The surface this antibody covers is a short stretch of helix, together with the strand residues and loops that lie around it. It mixes small, polar and hydrophobic side chains with exposed backbone and an arginine. It belongs to a DUF177 domain-containing protein from Actinomycetota, and the sequence used here may be just one domain of that protein.

Target: MRTPERNHGLRIVVSDLLRRPGSQRDEERQAFFDDVAITGSAVGPGDPVRLALHLESVNDGIILTGQATATWTGECRRCLRPVTGILSADLLEVFEPHPAEGETQLLEGAHIDVEPVAREAALLGLPLAPLCRADCPGLCPTCGVDLSDGTCSCAPEVVDHRWAALDELR

The binder is an antibody Fv, made of a heavy and a light variable domain.

Starting design: VH: QVQLVQSGAEVKKPGSSVKVSCKASGYNLDDFVANWVRQAPGQGLEWIGQIDAEDGETNYNAKFQGRVTITVDKSTTTAYMELSSLRSEDTAVYFCAGADKEEDPLLLEYWGQGTTVTVSS VL: DIQMTQSPSSLSASVGDRVTITCKASQDISNDLAWYQQKPGKAPKFLIYYARFPHWGVPDRFSGSGSGTDFTLTISSLQPEDFATYFCQQLKSRPVTFGQGTKLEIK

A model of the two together, with the target as the first chain:
Amino acid sequence: MRTPERNHGLRIVVSDLLRRPGSQRDEERQAFFDDVAITGSAVGPGDPVRLALHLESVNDGIILTGQATATWTGECRRCLRPVTGILSADLLEVFEPHPAEGETQLLEGAHIDVEPVAREAALLGLPLAPLCRADCPGLCPTCGVDLSDGTCSCAPEVVDHRWAALDELR
Amino acid sequence: QVQLVQSGAEVKKPGSSVKVSCKASGYNLDDFVANWVRQAPGQGLEWIGQIDAEDGETNYNAKFQGRVTITVDKSTTTAYMELSSLRSEDTAVYFCAGADKEEDPLLLEYWGQGTTVTVSS
Amino acid sequence: DIQMTQSPSSLSASVGDRVTITCKASQDISNDLAWYQQKPGKAPKFLIYYARFPHWGVPDRFSGSGSGTDFTLTISSLQPEDFATYFCQQLKSRPVTFGQGTKLEIK
């Protein structure tokens, strides 16, 4: 898979850290993706996933901590208006020569690749079903009017008590 | 994938010169540092020198200074080592070894298959 | 120049044995050491860098330790394919120098 030109530098050289156990370094990177999207929201290909990274050398590898942040866009789950927000995800990754599948990352020679870390953090941070506001009334199920803009004369739908309670729990 | 492929075996007379080639593939040329190492029969490894493929800067082992010339042709991604005034003690297998200068120019990560040079009277 | 001295020069061992090979530098080289494996008629194969990190694809039975002037390569359970000569290399300064090699033979 070809790395986009703007993702230059996501393979971080750590030879200086590997030479000196206990040494530390802070790094900042940004990444762009065209595949960070879920049903309800996405990070656009022009919007960076920003990484604030702290790298610490230990005897058997590199510990990465820090934060990933990005602007996401989506549609309100009730009224379908465009919404945006900021995602923020804490990072904790261990890079080692013989990684445990699904738990630790490959230390590839004297490099660590933080592109997969950034992608996963952004995907996990995206809201599944965002709201434009917590109390959005949504659309009338009969006429489709946006209930935050006005009223309608459609007869109220008879609502099971269980459904009304779920709506209040949002 | 990085690969280093060397030219074939050579038989030379004392006093002559030999030029060994090492074609690199899979490297970023701007980061490639070609190293030359030889191994006499039954002996250990001896570093001859290196060249930075980006700017052509060379570093030679003082033992070979004045007899060795290391060059690189960027257009073919090929490094060359020329050793002159050959003597019988220059009989060895000559290896090229590649380093990435962004990691460490002395870390000899990838090796060619070796080129046997025999100097006989 | 930094001199690298390996011991032993050769050793014999059986499949399954734990083997240790040592390398001593003539001056402090910190953690700047690599290990190589060389089979007869082949180029050296890169094993360990910065004294302790295995290269990609190197089996878990290979480990390196040490710092300063004294370094050790350990093979925890010897396999038939481990018959080879092993070299250390200092990474501290030019000229690059190697240990003289340790030949590992199977009994």

All the structures and binding outcomes here are computer predictions, not measurements. Binder residues carry the prefix H: or L: for the heavy or light chain, and target residues have no prefix. Numbering runs sequentially along each chain and follows no antibody scheme.

At the start, the heavy chain meets the target through CDR-H3. The light chain supplies the rest of the interface through CDR-L1, CDR-L2 and nearby framework. Each step makes a substitution in the running best, the top design so far, and is judged against it.

The first step is H:Glu103→Ile, in CDR-H3. The glutamate packs against Ala110 and His111 and hydrogen bonds to His111, while its backbone hydrogen bonds to Ser15. The substitution is predicted to enhance affinity, and the variant becomes the running best.

Isoleucine keeps the packing and the backbone bond, giving up the hydrogen bond to His111. The light chain shifts too: L:Tyr49 gains packing on Leu18 and Ala110 and a bond to the Ala110 backbone, while L:Arg52 lets go of Leu18 and Pro21, and L:Pro54 of His98. A hydrophobic side chain probably suits this spot because it can be covered without the cost of stripping water from a charge.

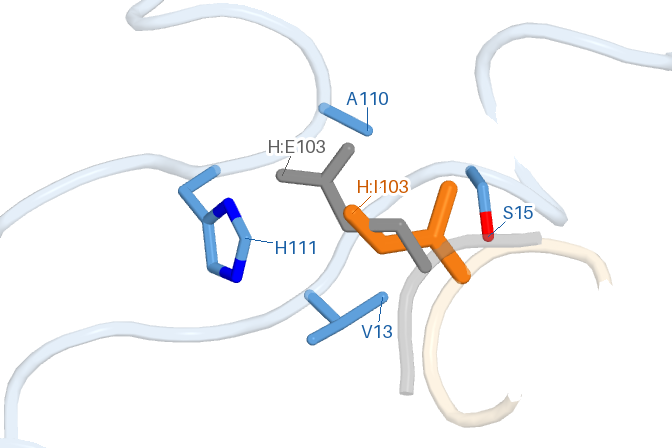
H:Glu103→Ile beside Val13, Ser15, Ala110 and His111, with the old side chain in gray, the new one in orange and target residues in blue. Throughout, dashed lines are the polar contacts of just the one model drawn; the text follows the consensus of the predictions, so the two can differ.

Next comes L:Tyr49→Gln, in the framework just before CDR-L2. The tyrosine lies against Leu18, Gly109 and Ala110 and hydrogen bonds to the backbone of the latter two. With glutamine, the binder likely ranks alongside the running best, so tyrosine stays. Glutamine holds on to Gly109 alone, through packing and a hydrogen bond. Losing the other contacts costs surprisingly little, which suggests that the tyrosine contributes less than its many neighbors imply.

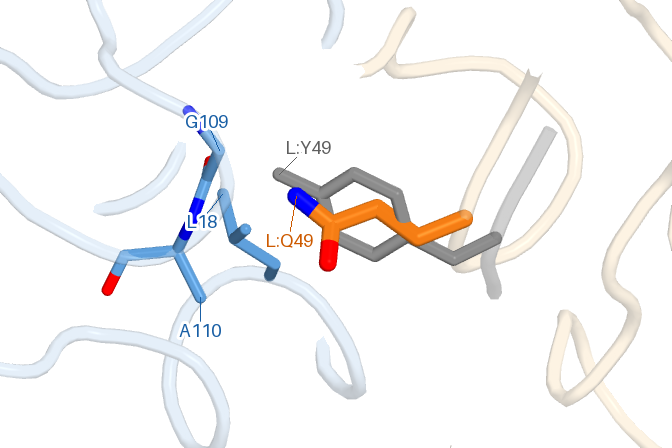
L:Tyr49→Gln with Leu18, Gly109 and Ala110.

H:Glu102→Tyr changes a CDR-H3 residue that rests against Val13. As long as it carries this tyrosine, the binder is expected to underperform the running best, and the substitution is dropped. The ring only grazes Val13 and Ser15, and neighboring H:Ile103 loses its packing on Ala110. A bulky aromatic may unsettle the loop here without finding a surface of its own to cover.

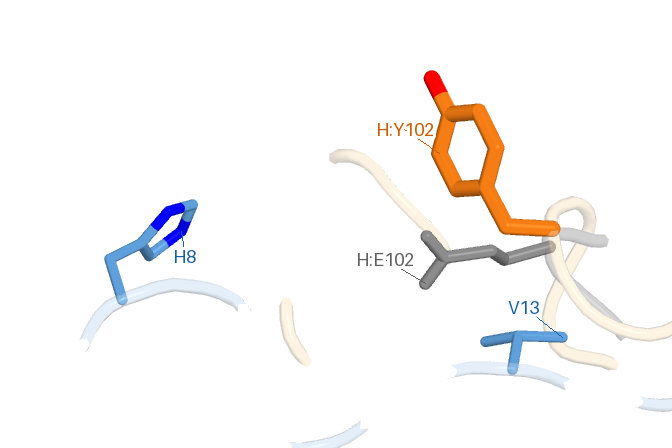
H:Glu102→Tyr near His8 and Val13.

In CDR-L2, L:Phe53→Trp enlarges a ring that sits against Leu18 and Leu107. Modelled engagement of the target intensifies, and this variant takes over as the running best. Tryptophan keeps both leucines, extends to Asp60, Gly61 and Pro97, and hydrogen bonds to the backbone of Leu18. The indole seems to fill the space between helix and loops more completely, and its NH offers a hydrogen bond donor that phenylalanine lacks.

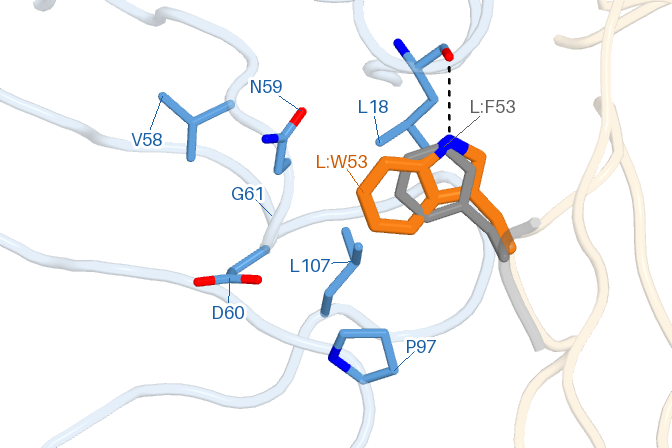
L:Phe53→Trp among Leu18, Val58, Asn59, Asp60, Gly61, Pro97 and Leu107.

H:Ile103→Thr returns to CDR-H3, where the isoleucine now packs on Ser15 and Ala110 and still bonds to Ser15 through its backbone. The prediction classes this variant as affinity-lowering, so isoleucine remains. Threonine preserves the backbone bond but loses the packing, and L:Tyr50 slips off Leu18. It branches at the beta carbon as isoleucine does, but it is smaller and carries a hydroxyl, so branching alone appears to be insufficient.

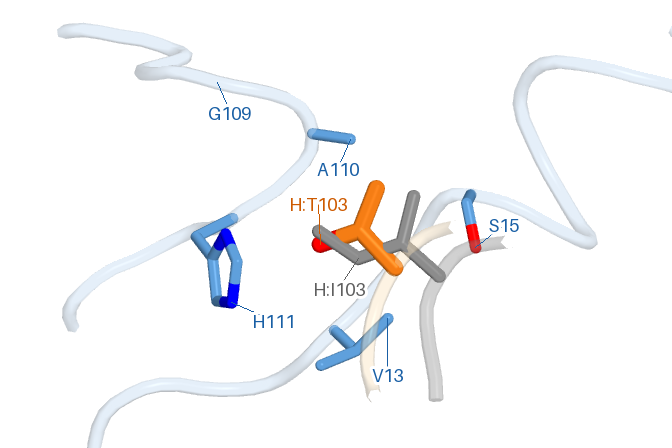
H:Ile103→Thr with Val13, Ser15, Gly109, Ala110 and His111.

L:Leu91→Ile alters a CDR-L3 residue that only brushes Arg19. The resulting binder likely ranks level with the running best, and leucine is retained. Isoleucine is just as marginal a neighbor of Arg19. Exchanging similar hydrophobic side chains at the fringe of the interface presumably changes little that the target can sense.

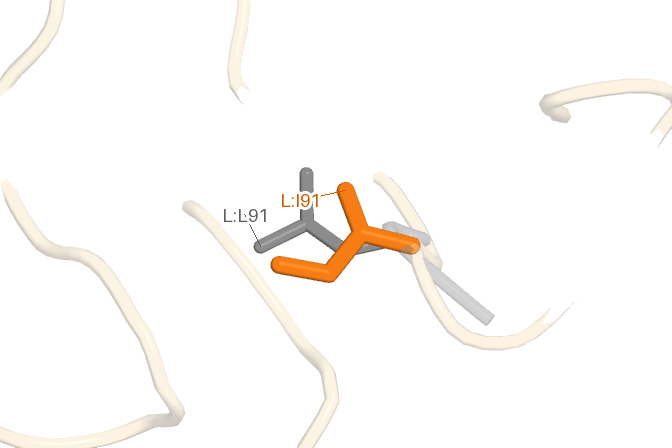
L:Leu91→Ile, with no target residue near enough to be drawn.

The next step, L:Arg52→Asn, replaces a CDR-L2 arginine that lies against Asn59. With asparagine in place, the binder is expected to fall far short of the running best, so arginine stays. The shorter side chain makes no lasting contact with the target, and L:Trp53 loses Pro97. New contacts, from L:Asn31 to Arg19 and from the L:Val58 backbone to His98, do not make up the difference. Arginine's reach may help seat CDR-L2 against the Asn59 loop, and its charge may suit the nearby target residue Asp60.

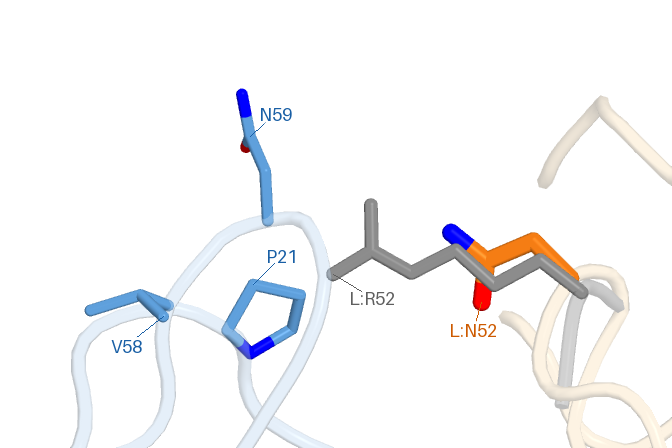
L:Arg52→Asn beside Pro21, Val58 and Asn59.

L:Asp32→Gly removes a CDR-L1 side chain that forms a salt bridge with Arg19. Predicted engagement wanes sharply, and the aspartate is kept. The variant cannot be placed on the target with any confidence, so there are no new contacts to describe. The likely reading is that this charge pair anchors the complex, although glycine's flexibility could also loosen the loop.

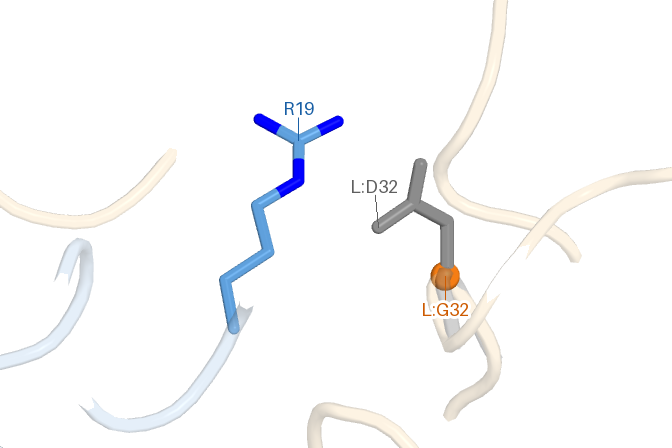
L:Asp32→Gly with Arg19, the variant overlaid on the earlier design's pose.

H:Ile103→Leu moves the branch point of the side chain that packs on Ser15 and Ala110. This variant is computed to have lower affinity and is set aside. The backbone bond to Ser15 survives, but leucine packs on Val13 and His111 instead. Since the two residues match in size and are both hydrophobic, shape is the probable cause: branching close to the backbone may be what puts bulk against Ala110.

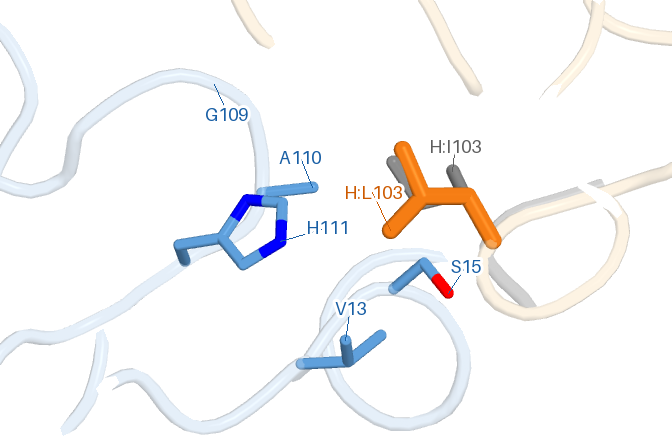
H:Ile103→Leu with Val13, Ser15, Gly109, Ala110 and His111.

L:Tyr50→Met concerns the CDR-L2 ring that lies across Ser15, Leu18 and Arg19 on the target helix. With methionine, the binder likely ranks below the running best, and tyrosine stays. Methionine reaches only Arg19, and L:Tyr49 loses its contact with Leu18 as well. A broad, rigid ring can apparently span this face of the helix and support its neighbor in a way that a slim, flexible chain cannot.

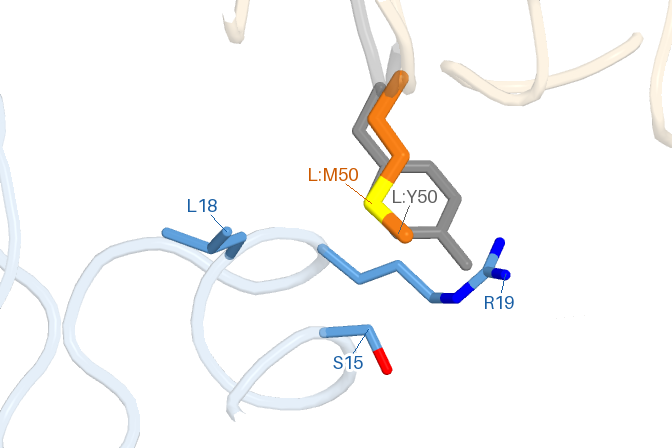
L:Tyr50→Met against Ser15, Leu18 and Arg19.

Back in CDR-H3 comes H:Asp104→Pro. The aspartate formed a salt bridge with Arg19 in the starting design, but in the running best it makes only glancing contact. With proline here, the binder is predicted to trail the running best by a wide margin, and the substitution is discarded. Proline finds no stable contact, and H:Ile103 loses its backbone bond to Ser15. Proline restricts backbone geometry and lacks an amide hydrogen, so it plausibly distorts the loop. Removing a negative charge near Arg19 may add to the loss.

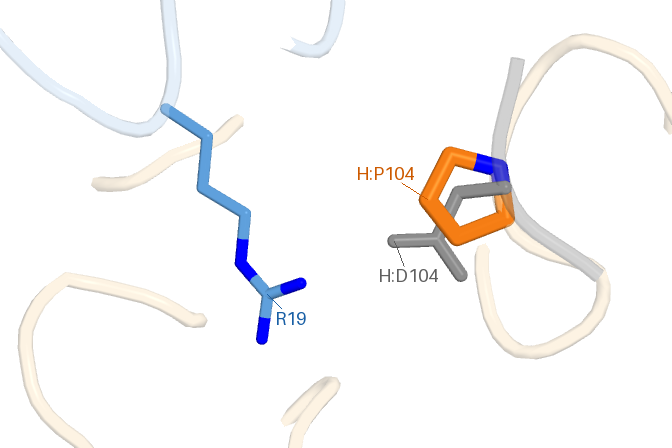
H:Asp104→Pro near Arg19.

H:Glu102→Asp shortens the acidic side chain that rests on Val13. Modelled engagement persists essentially unchanged, and glutamate remains. Aspartate only skims Val13 and Ser15, much as tyrosine did, so the Val13 contact seems to matter little. The difference between those two variants more likely comes from keeping the negative charge or avoiding bulk.

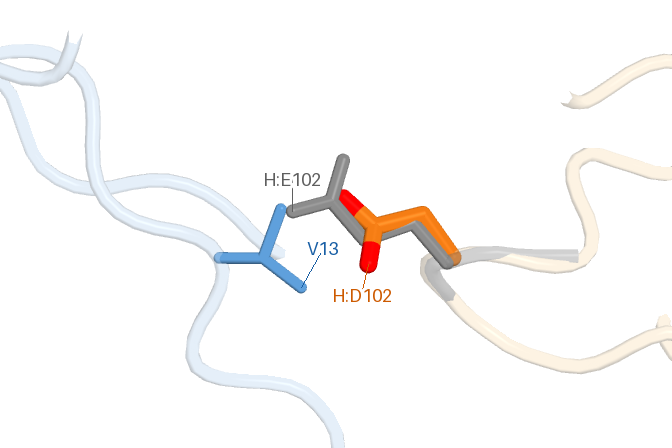
H:Glu102→Asp beside Val13.

H:Ile103→Asp puts a short acid in place of the isoleucine that contacts Ser15 and Ala110. The prediction marks it as strongly affinity-lowering, and it is not carried forward. Aspartate touches Ala110 but loses the backbone bond to Ser15.

The effects spread: H:Glu102 leaves Val13, L:Tyr49 loses its bond to Ala110, and L:Asp60 comes off His98. Meanwhile L:Pro54 and L:Val58 pick up His98, and L:Asn31 packs on Arg19. A charge held this close to the backbone probably sits poorly in a spot that favors hydrocarbon, and it forgoes the bond to His111 that the longer glutamate made.

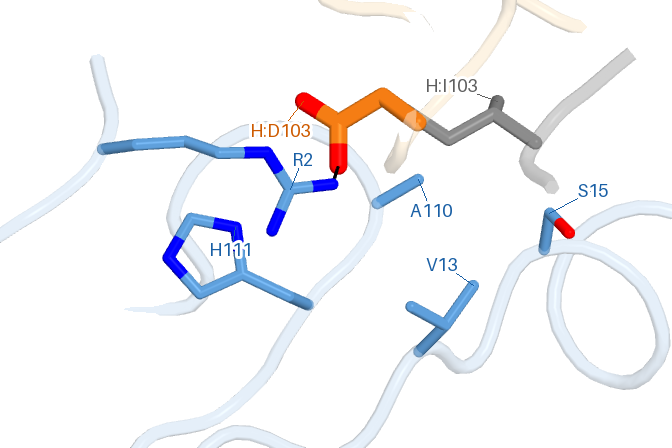
H:Ile103→Asp with Arg2, Val13, Ser15, Ala110 and His111.

L:Tyr49→Phe removes the hydroxyl from the ring that packs on Leu18, Gly109 and Ala110, and with it the means of hydrogen bonding to the Gly109 and Ala110 backbone. With phenylalanine, the binder likely ranks above the running best, and it becomes the new one. The packing remains and the hydrogen bonds disappear. Perhaps those bonds never repaid the cost of burying a polar group. That would also fit glutamine, which gave up packing but left a polar group less enclosed, though the contacts alone do not settle the matter.

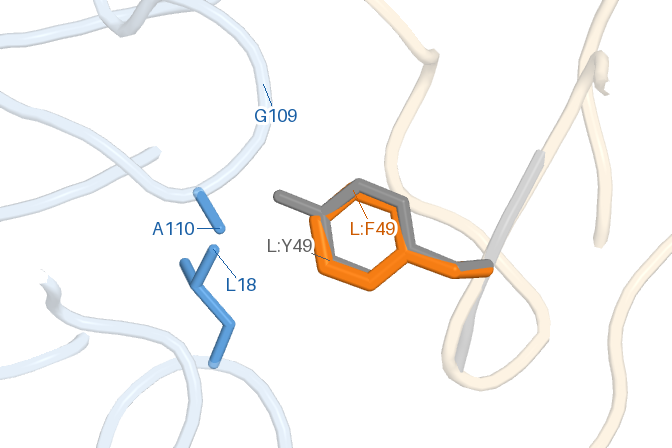
L:Tyr49→Phe with Leu18, Gly109 and Ala110.

H:Ile103→Val trims a carbon from a residue that now packs on Val13, Ser15 and Ala110. With valine included, the binder is expected to track the running best closely, and isoleucine is kept. Valine loses the packing on Ser15 but retains the backbone bond to it, along with the contacts to Val13 and Ala110. Set beside threonine, leucine and the two acids, this suggests that the position prefers a side chain that is both hydrophobic and beta-branched.

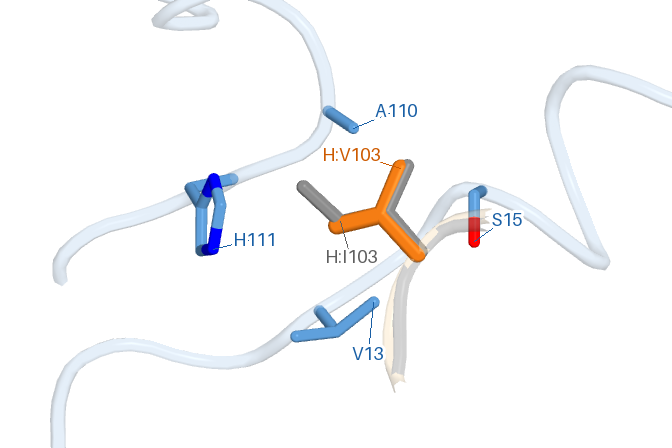
H:Ile103→Val with Val13, Ser15, Ala110 and His111.

The best design overall carries H:Glu103→Ile + L:Phe53→Trp + L:Tyr49→Phe. It is predicted to bind far better than the starting design, and its interface is modelled with confidence.

Final design: VH: QVQLVQSGAEVKKPGSSVKVSCKASGYNLDDFVANWVRQAPGQGLEWIGQIDAEDGETNYNAKFQGRVTITVDKSTTTAYMELSSLRSEDTAVYFCAGADKEIDPLLLEYWGQGTTVTVSS VL: DIQMTQSPSSLSASVGDRVTITCKASQDISNDLAWYQQKPGKAPKFLIFYARWPHWGVPDRFSGSGSGTDFTLTISSLQPEDFATYFCQQLKSRPVTFGQGTKLEIK

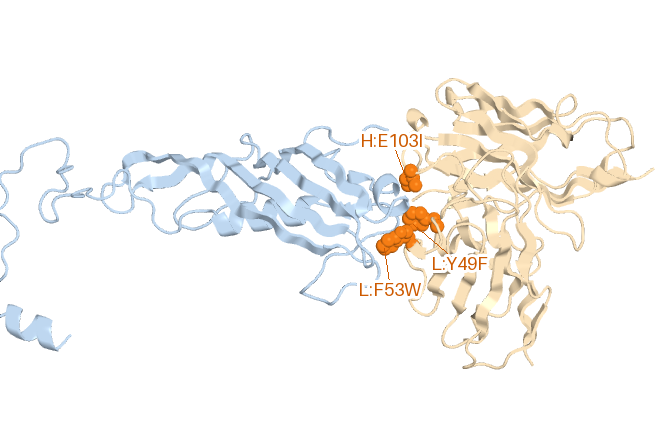
The whole final complex, with the target in pale blue, the binder in pale orange and the side chains that differ from the start as orange spheres.

For this target, the predictions favor a binder that pairs Arg19 with an acid and surrounds Leu18 with aromatic rings. That means aspartate at L:32, phenylalanine at L:49, tyrosine at L:50 and tryptophan at L:53, where the larger ring also reaches Pro97 and Leu107. Arginine is favored at L:52, against Asn59. On the heavy chain, H:103 does best with isoleucine or valine packed against Val13 and Ala110 and its backbone bonded to Ser15. H:102 accepts either acid, and L:91 either leucine or isoleucine.

The predictions argue most strongly against removing the acid at L:32, shortening L:52 to asparagine, or placing aspartate at H:103 or proline at H:104. They also disfavor threonine, leucine or glutamate at H:103, tyrosine at H:102 and methionine at L:50. Around Ala110, they reward well-shaped hydrophobic packing over extra side-chain hydrogen bonds.